The surface this binder covers on its target, an LTXXQ motif family protein from Flavobacterium, is built mostly from helices, and it has two characters at once. A greasy strip, including L64, F78 and L81, runs through it, and around that strip sits a dense crowd of positive charge: K65, K68, K74, R75, K82, K85, K88, R111 and K112. One acidic residue, E50, stands out near the far end, close to R54. Everything said here about structure, binding and stability comes from computational prediction, not from measurement.

The target sequence is: MKNFKLAFIITFLFALNSNKAVAQDNNKKEEMIEQMKIAKERLSLSEQQEFTFREITKRHATKLKEIKNSDDSKRDKFKKLKEIKETKDTEMKSFLSVEQYNIYLQMQEERKAQIKDKKRD

The binder is a 71-residue minibinder with three helices, and it mirrors that surface. Its leucines, isoleucines and phenylalanines face the greasy strip, while its many aspartates and glutamates face the lysines and arginines. Helix 1 reaches R75 and F78, helix 2 runs along K65, K68 and L81, and helix 3 spans the longest stretch, from M36 and F53 to F78 and K112. The first template, against which the mutations are compared, is this starting sequence: DDDDDDDDDDDADERLERLLNSGALDNFLEEIAELLEALAANAGGSDSVTYWAYDLLDDFLDEIEERARAA

Backbone model:
């Protein structure tokens, strides 16, 4: 068991960073874009909701950078990440309809199941 | 009186500490913060990357906690 699942997540993050400047692998880029288009279409955010979502994302990016640069212990940083997740979920709930919020939660569960299926393969 | 029950919680805490010190947390924080800032700074940034970044935070947190509790 070791750290293969965790190493997969880290490797996935590094692969995305390597593609950040310009996506050089068209097949991986197209697959990622298609998965994200499905997520966007399922939530069906209005233009105002998209603006709100982007503004929320900016605030969380600032907090994440503060956590990254802080002298906090790694356990305290992990605790603060969990607080950001809780705040994120609460904010998503506040501007999404009940139906959209339920879809948001369902998408998270489906993504977790997809990761488990890929691990078995 | 409840000493036997304390051992399981202490082991999970030690596993969590080792996982967080493995470098996974530092790598995640660097990648996700840069990704989210790039999205926020680019007003016409890809909406797809924004949705994906939220999933990464959830996946990272769940994976770390799952591994710390698994024994």
């Amino acid at each position: 068991m070791k750290n293969f699942k965790l190493a997969f997540i880290i490797t996935f993050l590094f692969a995305l960073n390597s593609n950040k400047a310009v996506a050089q692998d068209n097949n991986k880029k197209e697959e990622m874009i298609e998965q994200m288009k499905i997520a966007k279409e399922r939530l069906s955010l209005s233009e105002q909701q998209e603006f709100t979502f982007r503004e929320i994302t900016k605030r969380h990016a600032t907090k994440l950078k503060e956590i990254k640069n802080s002298d906090d212990s790694k356990r305290d940083k992990f605790k603060k990440l969990k607080e950001i997740k809780e705040t994120k979920d609460t904010e998503m709930k506040s501007f999404l309809s009940v139906e959209q919020y339920n879809i948001y939660l369902q998408m998270q569960e489906e993504r977790k199941a997809q990761i488990k299926d890929k691990k078995r393969d | 009186d409840d000493d036997d029950d304390d051992d399981d919680d202490d082991d999970a805490d030690e596993r969590l500490e080792r996982l967080l010190n493995s470098g996974a947390l530092d790598n995640f924080l660097e990648e996700i913060a840069e990704l989210l800032e790039a999205l926020a700074a680019n007003a016409g940034g890809s909406d797809s990357v924004t949705y994906w970044a939220y999933d990464l935070l959830d996946d990272f947190l769940d994976e770390i906690e799952e591994r710390a509790r698994a024994a």

The first design carries D13->E, on helix 1, and is predicted to leave the stability of the complex about where it was, so the template stays as it is. In the template, D13 forms a salt bridge with the target's R75 and also a hydrogen bond to it through its own backbone. E13 keeps the salt bridge, but the backbone hydrogen bond is no longer seen. The likely reason for the small effect is that the negative charge opposite R75 is preserved.

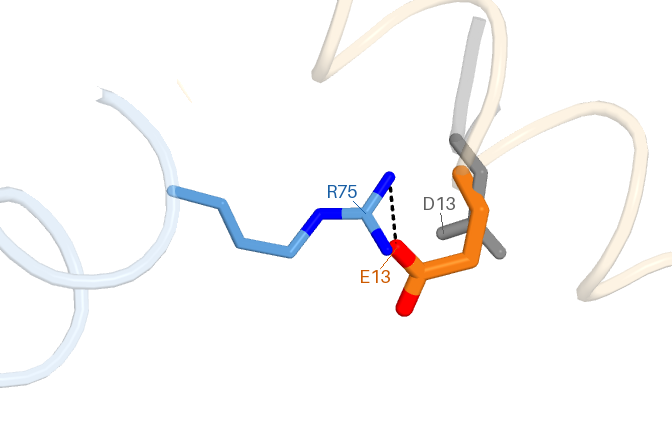
Close-up of D13->E with the target's R75, showing the old side chain in gray, the new one in orange and the target in blue. In every panel, a dashed line is a polar contact in that particular model; a bond that most other predictions lack is treated as absent in the text.

Next comes Y54->W, on helix 3, which is predicted neither to stabilize nor to destabilize the complex appreciably; the template is unchanged. Y54 lies against F53, T57, H60 and K88 of the target and hydrogen-bonds to T57 and H60. W54 gives up both hydrogen bonds and the contact with F53, but reaches L64 and I84 instead. One broad aromatic ring replaces another, and the added greasy contact probably offsets the lost polar ones.

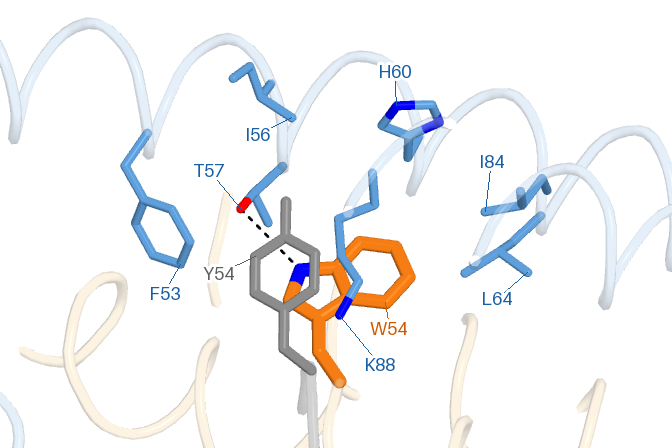
Close-up of Y54->W with the target's F53, I56, T57, H60, L64, I84 and K88.

L29->K, in the middle of helix 2, is predicted to destabilize the complex severely, and it is not kept. L29 nestles against I67, K68 and L81 of the target. With K29 the prediction no longer settles on a reliable arrangement of the two proteins, so there are no new contacts to read. A plausible explanation is that a positive charge is being pushed into a greasy spot that already has the target's K68 beside it.

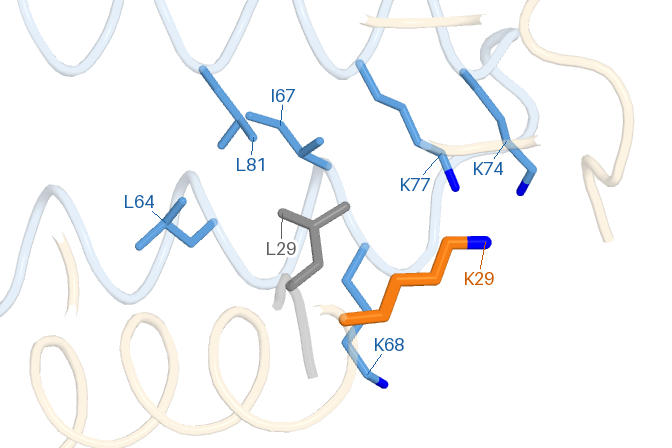
Close-up of L29->K, laid onto the earlier design's pose, with the target's L64, I67, K68, K74, K77 and L81.

One residue earlier on the same helix, F28->P is likewise predicted to destabilize the complex by a wide margin, and the template stands. F28 covers L13 and L81 of the target with its aromatic ring. P28 leaves the model without a trustworthy interface. Proline is a poor fit inside a helix and is also much smaller than phenylalanine, so both the shape of helix 2 and the greasy contact probably suffer; this one design cannot separate the two.

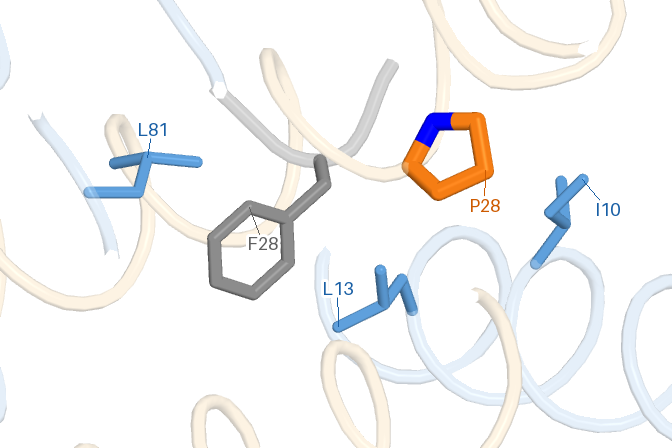
Close-up of F28->P, laid onto the earlier design's pose, with the target's I10, L13 and L81.

With L61->W, on helix 3, the complex is again predicted to be strongly destabilized, and the mutation is dropped. L61 sits among F78, L81, K82 and K85, touching both the greasy strip and its basic rim. Tryptophan is greasy too, yet the model finds no dependable pose for W61. The side chain's bulk is the likeliest problem, since the hydrophobic character is retained.

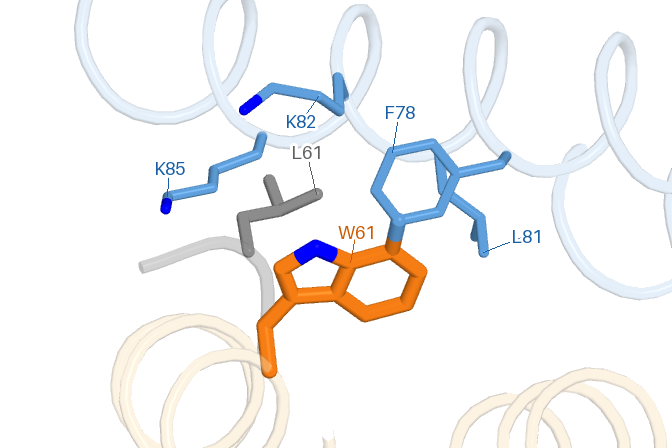
Close-up of L61->W with the target's F78, L81, K82 and K85.

E65->D, farther along helix 3, is predicted to have next to no effect on the stability of the complex, so the template carries on unaltered. E65 touches F78 and forms a salt bridge with K82, and D65 does both as well. The shorter acid appears to serve as well as the longer one because it brings the same charge to the same lysine.

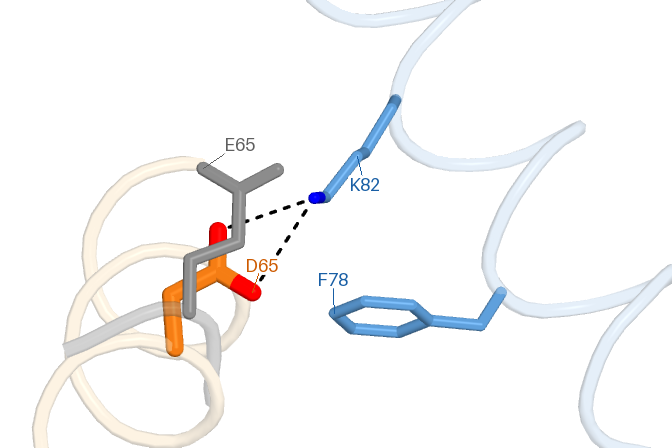
Close-up of E65->D with the target's F78 and K82.

Y54->G returns to the position where tryptophan was tried, and this time the design is predicted to stabilize the complex. It becomes the new template. The tyrosine's contacts with F53, T57 and H60 go, along with its two hydrogen bonds, leaving G54 with only a slight touch on K88. The binder as a whole shifts on the target, and E30 gains a salt bridge with K68 while L35 reaches M32. Bulk at position 54 may have been holding the helix away from a better fit, which would also agree with tryptophan, another large ring, bringing no gain.

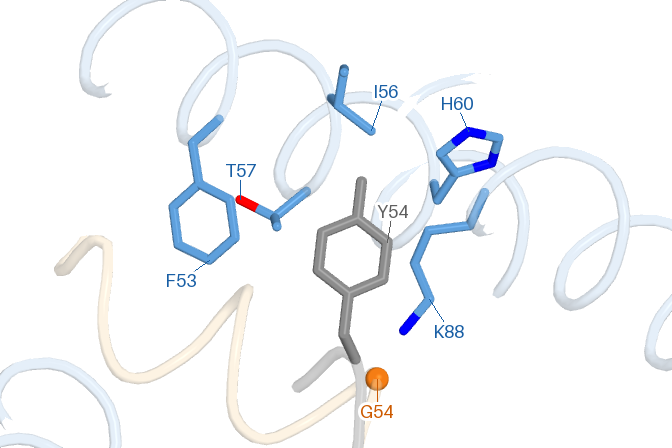
Close-up of Y54->G with the target's F53, I56, T57, H60 and K88.

On that new template, W52->R, also on helix 3, is predicted to stabilize the complex further, and it too is carried forward. W52 lies against E31, M32 and Q35 of the target. R52 keeps only M32 and comes near R111, which has the same charge. By contact count and by charge this looks like a loss, so the listed contacts do not explain the predicted gain.

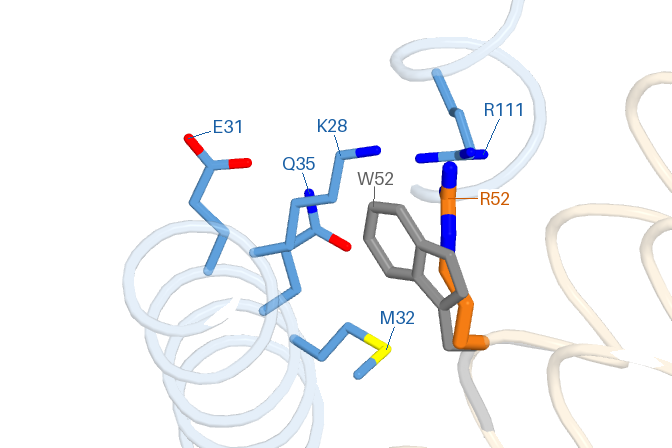
Close-up of W52->R with the target's K28, E31, M32, Q35 and R111.

E66->I, toward the end of helix 3, is predicted to leave the complex about as stable as before, and the template is kept. E66 makes only faint contact with K116. I66 lies against I115, K116 and K119, a clear increase in contact. Perhaps the greasy contact with I115 is balanced by placing an uncharged side chain between two lysines, where an acid would be the more natural partner.

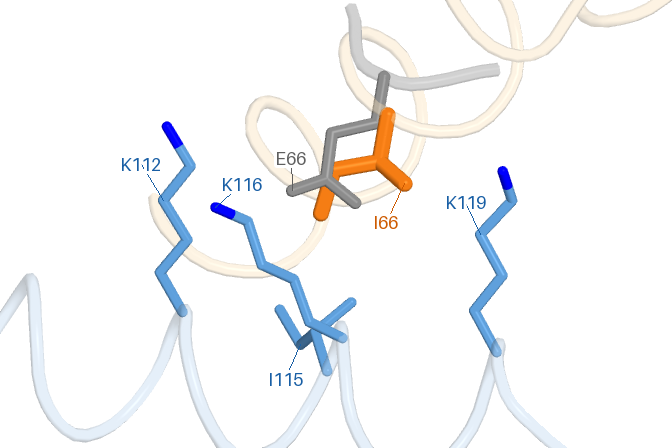
Close-up of E66->I with the target's K112, I115, K116 and K119.

R52->L tests the newly placed arginine, and the outcome is a large predicted destabilization; R52 remains. L52 still touches M32 and no longer places a positive charge near R111. Nevertheless the pose shifts, and the binder loses L36's contact with K65 and D47's contact with M36, though D58 and E65 pick up salt bridges with K88 and K82. The local contacts do not account for so large a drop. They show only that a greasy side chain touching M32 is not enough at this position.

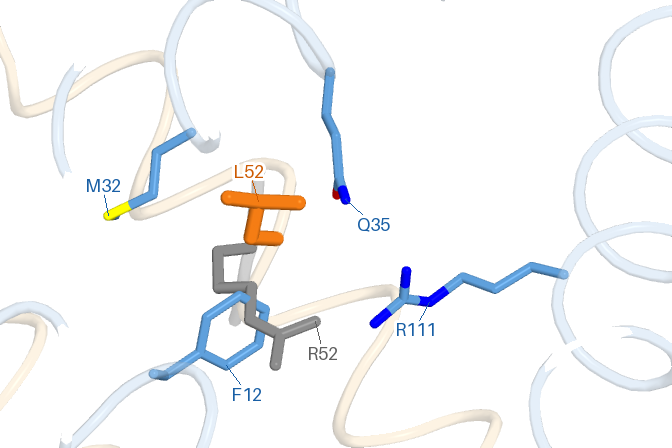
Close-up of R52->L with the target's F12, M32, Q35 and R111.

D58->N, on the charged side of helix 3, is predicted to be close to neutral for the complex, and the template does not change. D58 forms a salt bridge with K85. N58 replaces it with a hydrogen bond to the same lysine and lies against both K85 and K112. Asparagine is nearly the same size and still polar, which probably lets it make up for the missing charge.

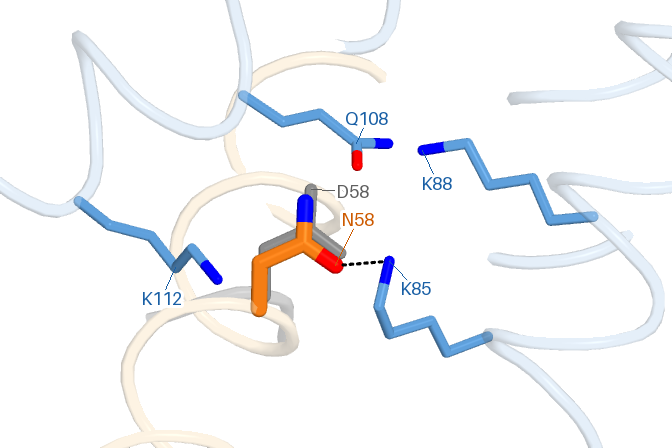
Close-up of D58->N with the target's K85, K88, Q108 and K112.

L29->R brings a second basic residue to the position where lysine was tried, and it is predicted to destabilize the complex drastically. The leucine stays. In the current template L29 covers I67 and K68, and with R29 the model again offers no interface that can be relied on. Arginine is long and positively charged, as lysine is, so the same inference holds: this greasy patch beside K68 does not suit a positive charge.

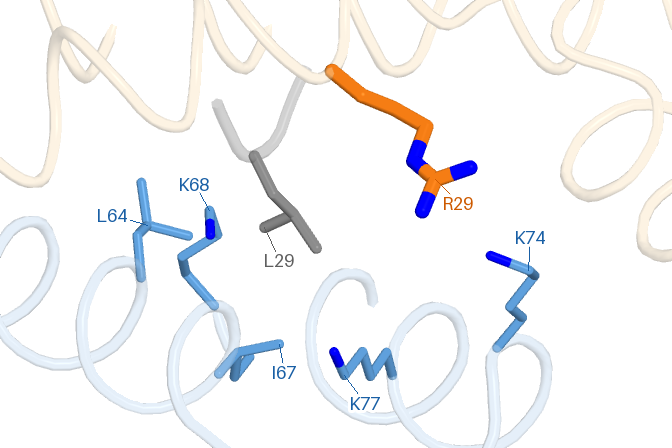
Close-up of L29->R, laid onto the earlier design's pose, with the target's L64, I67, K68, K74 and K77.

A53->L, next to G54 on helix 3, is predicted to stabilize the complex and is adopted as the template. A53 just grazes A61 and L64 of the target, whereas L53 makes full contact with A61. Nearby on helix 2, L29 now reaches L64, I32 reaches A61 and L36 reaches T62, although T50 loses its hydrogen bond to T57. A larger greasy side chain probably fills space that alanine leaves open beside this greasy part of the target.

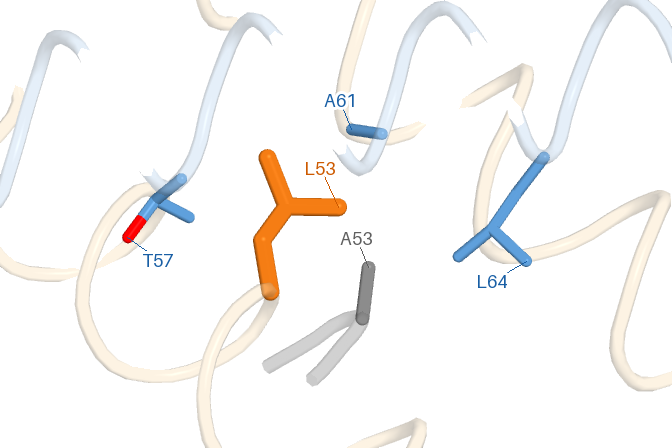
Close-up of A53->L with the target's T57, A61 and L64.

D47->V, at the start of helix 3, is predicted to destabilize the complex heavily and is rejected. D47 forms salt bridges with K40 and R54, at the cost of sitting near the like-charged E50. V47 escapes that repulsion and touches M36 and R54, but both salt bridges vanish, and so do the helix 2 contacts with A61, T62 and L64 that had appeared with L53. The lost negative charge, facing two basic residues, is the likeliest cause.

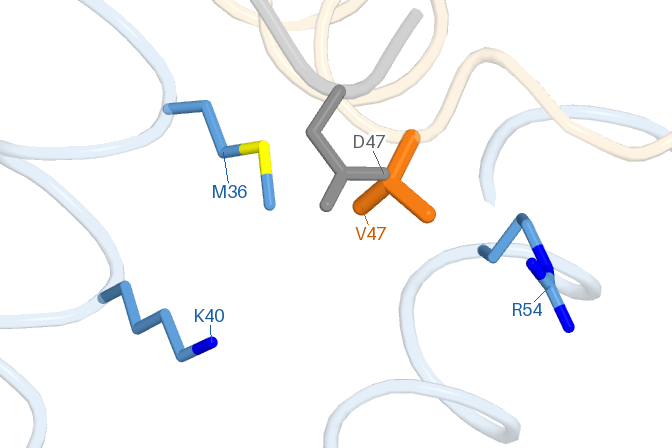
Close-up of D47->V with the target's M36, K40 and R54.

S48->E, one position along, is predicted to make little difference to the stability of the complex, and the serine is retained. S48 lies against M32, I33 and M36, and E48 touches the same three residues. The added charge finds no listed partner among these greasy neighbors, which may be why it brings no benefit.

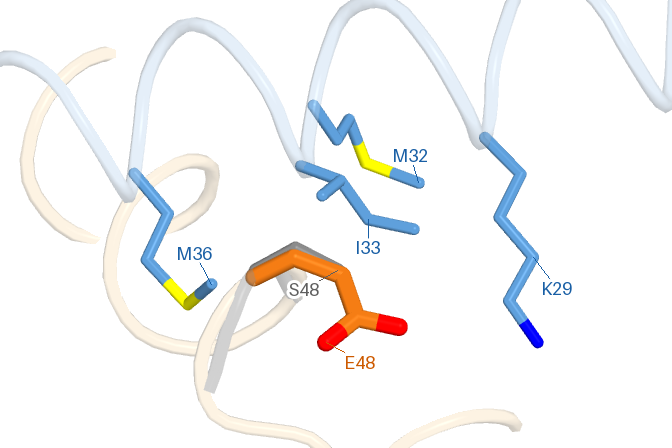
Close-up of S48->E with the target's K29, M32, I33 and M36.

Y51->M, still near the start of helix 3, is predicted to destabilize the complex, plainly though less than the most damaging mutations, so Y51 stays. The tyrosine touches M36, A39, K40 and F53 and hydrogen-bonds to E50. M51 keeps M36 and finds Q35 and R111, but loses the rest. Methionine is greasy and flexible but has neither an aromatic ring nor a hydroxyl group, and losing one or both probably matters here.

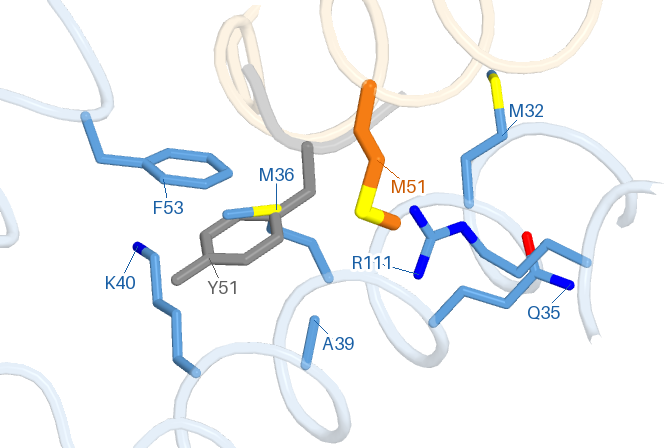
Close-up of Y51->M with the target's M32, Q35, M36, A39, K40, F53 and R111.

E17->D, back on helix 1, is predicted to keep the complex at roughly the same stability, and the template is not replaced. E17 forms a salt bridge with R75, and D17 forms it too. As the charge is retained, the shorter side chain seems to cost little.

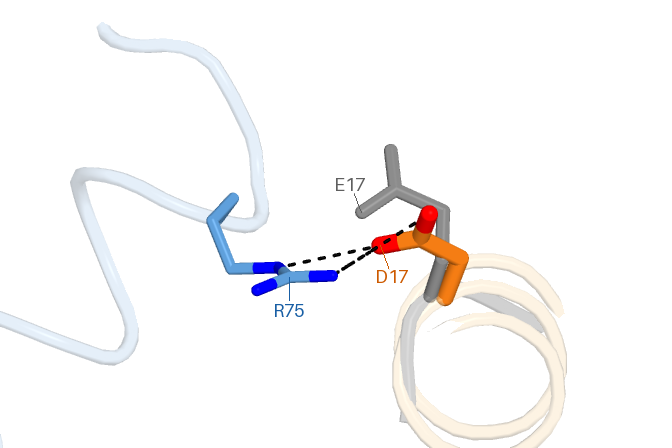
Close-up of E17->D with the target's R75.

That was the last design, and the best overall is the template carrying Y54->G, W52->R and A53->L. It is predicted to be far more stable in complex than the starting design, with a confidently modelled interface. Its sequence is: DDDDDDDDDDDADERLERLLNSGALDNFLEEIAELLEALAANAGGSDSVTYRLGDLLDDFLDEIEERARAA

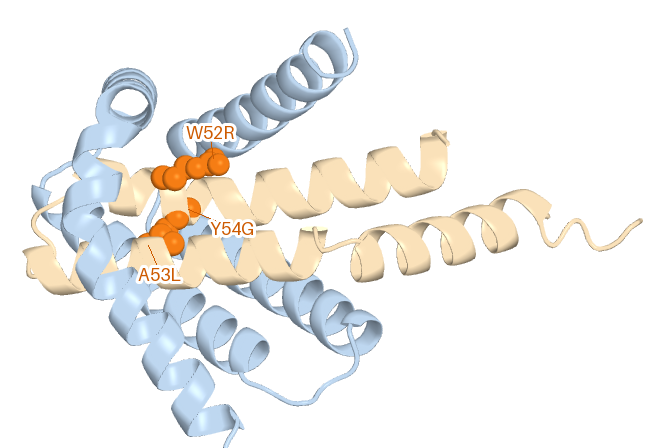
The whole final complex, with the target in pale blue, the binder in pale orange and the side chains that differ from the start shown as orange spheres.

What this target wants from a binder, as far as these predictions go, is a greasy core with an acidic rim. The core is carried by helix 2, through F28, L29, I32 and L36, and by helix 3, through L53, L57, F60 and L61, which together cover A61, L64, F78 and L81. The predictions favor leucine at 29 and disfavor lysine or arginine there; they also speak against proline at 28 and tryptophan at 61. At 53, leucine is favored over alanine.

The rim calls for negative charge. D13 and E17 face R75, D47 faces K40 and R54, D55 and D59 face R111, and E65 lies near K82. Aspartate and glutamate look interchangeable at 13, 17 and 65, but no design removed the charge at those positions, so how much it matters there remains open. At 47, swapping the acid for valine is strongly disfavored. Position 58 is more forgiving, since asparagine does about as well as aspartate, and so are 48 and 66, where quite different side chains score no clear gain or loss.

The middle of helix 3 is more particular. Tyrosine is favored over methionine at 51, where it meets both F53 and E50. Glycine is favored at 54 over either large aromatic ring. Arginine is favored at 52 over tryptophan and leucine, but the contacts give no clear reason, so that preference is best used as an observation about this binder and not as a general rule. Above all, the predictions advise against adding positive charge to the greasy core, and against judging a mutation by its number of contacts alone: G54 and R52 both touch less than the residues they replace, yet both are predicted to improve the complex.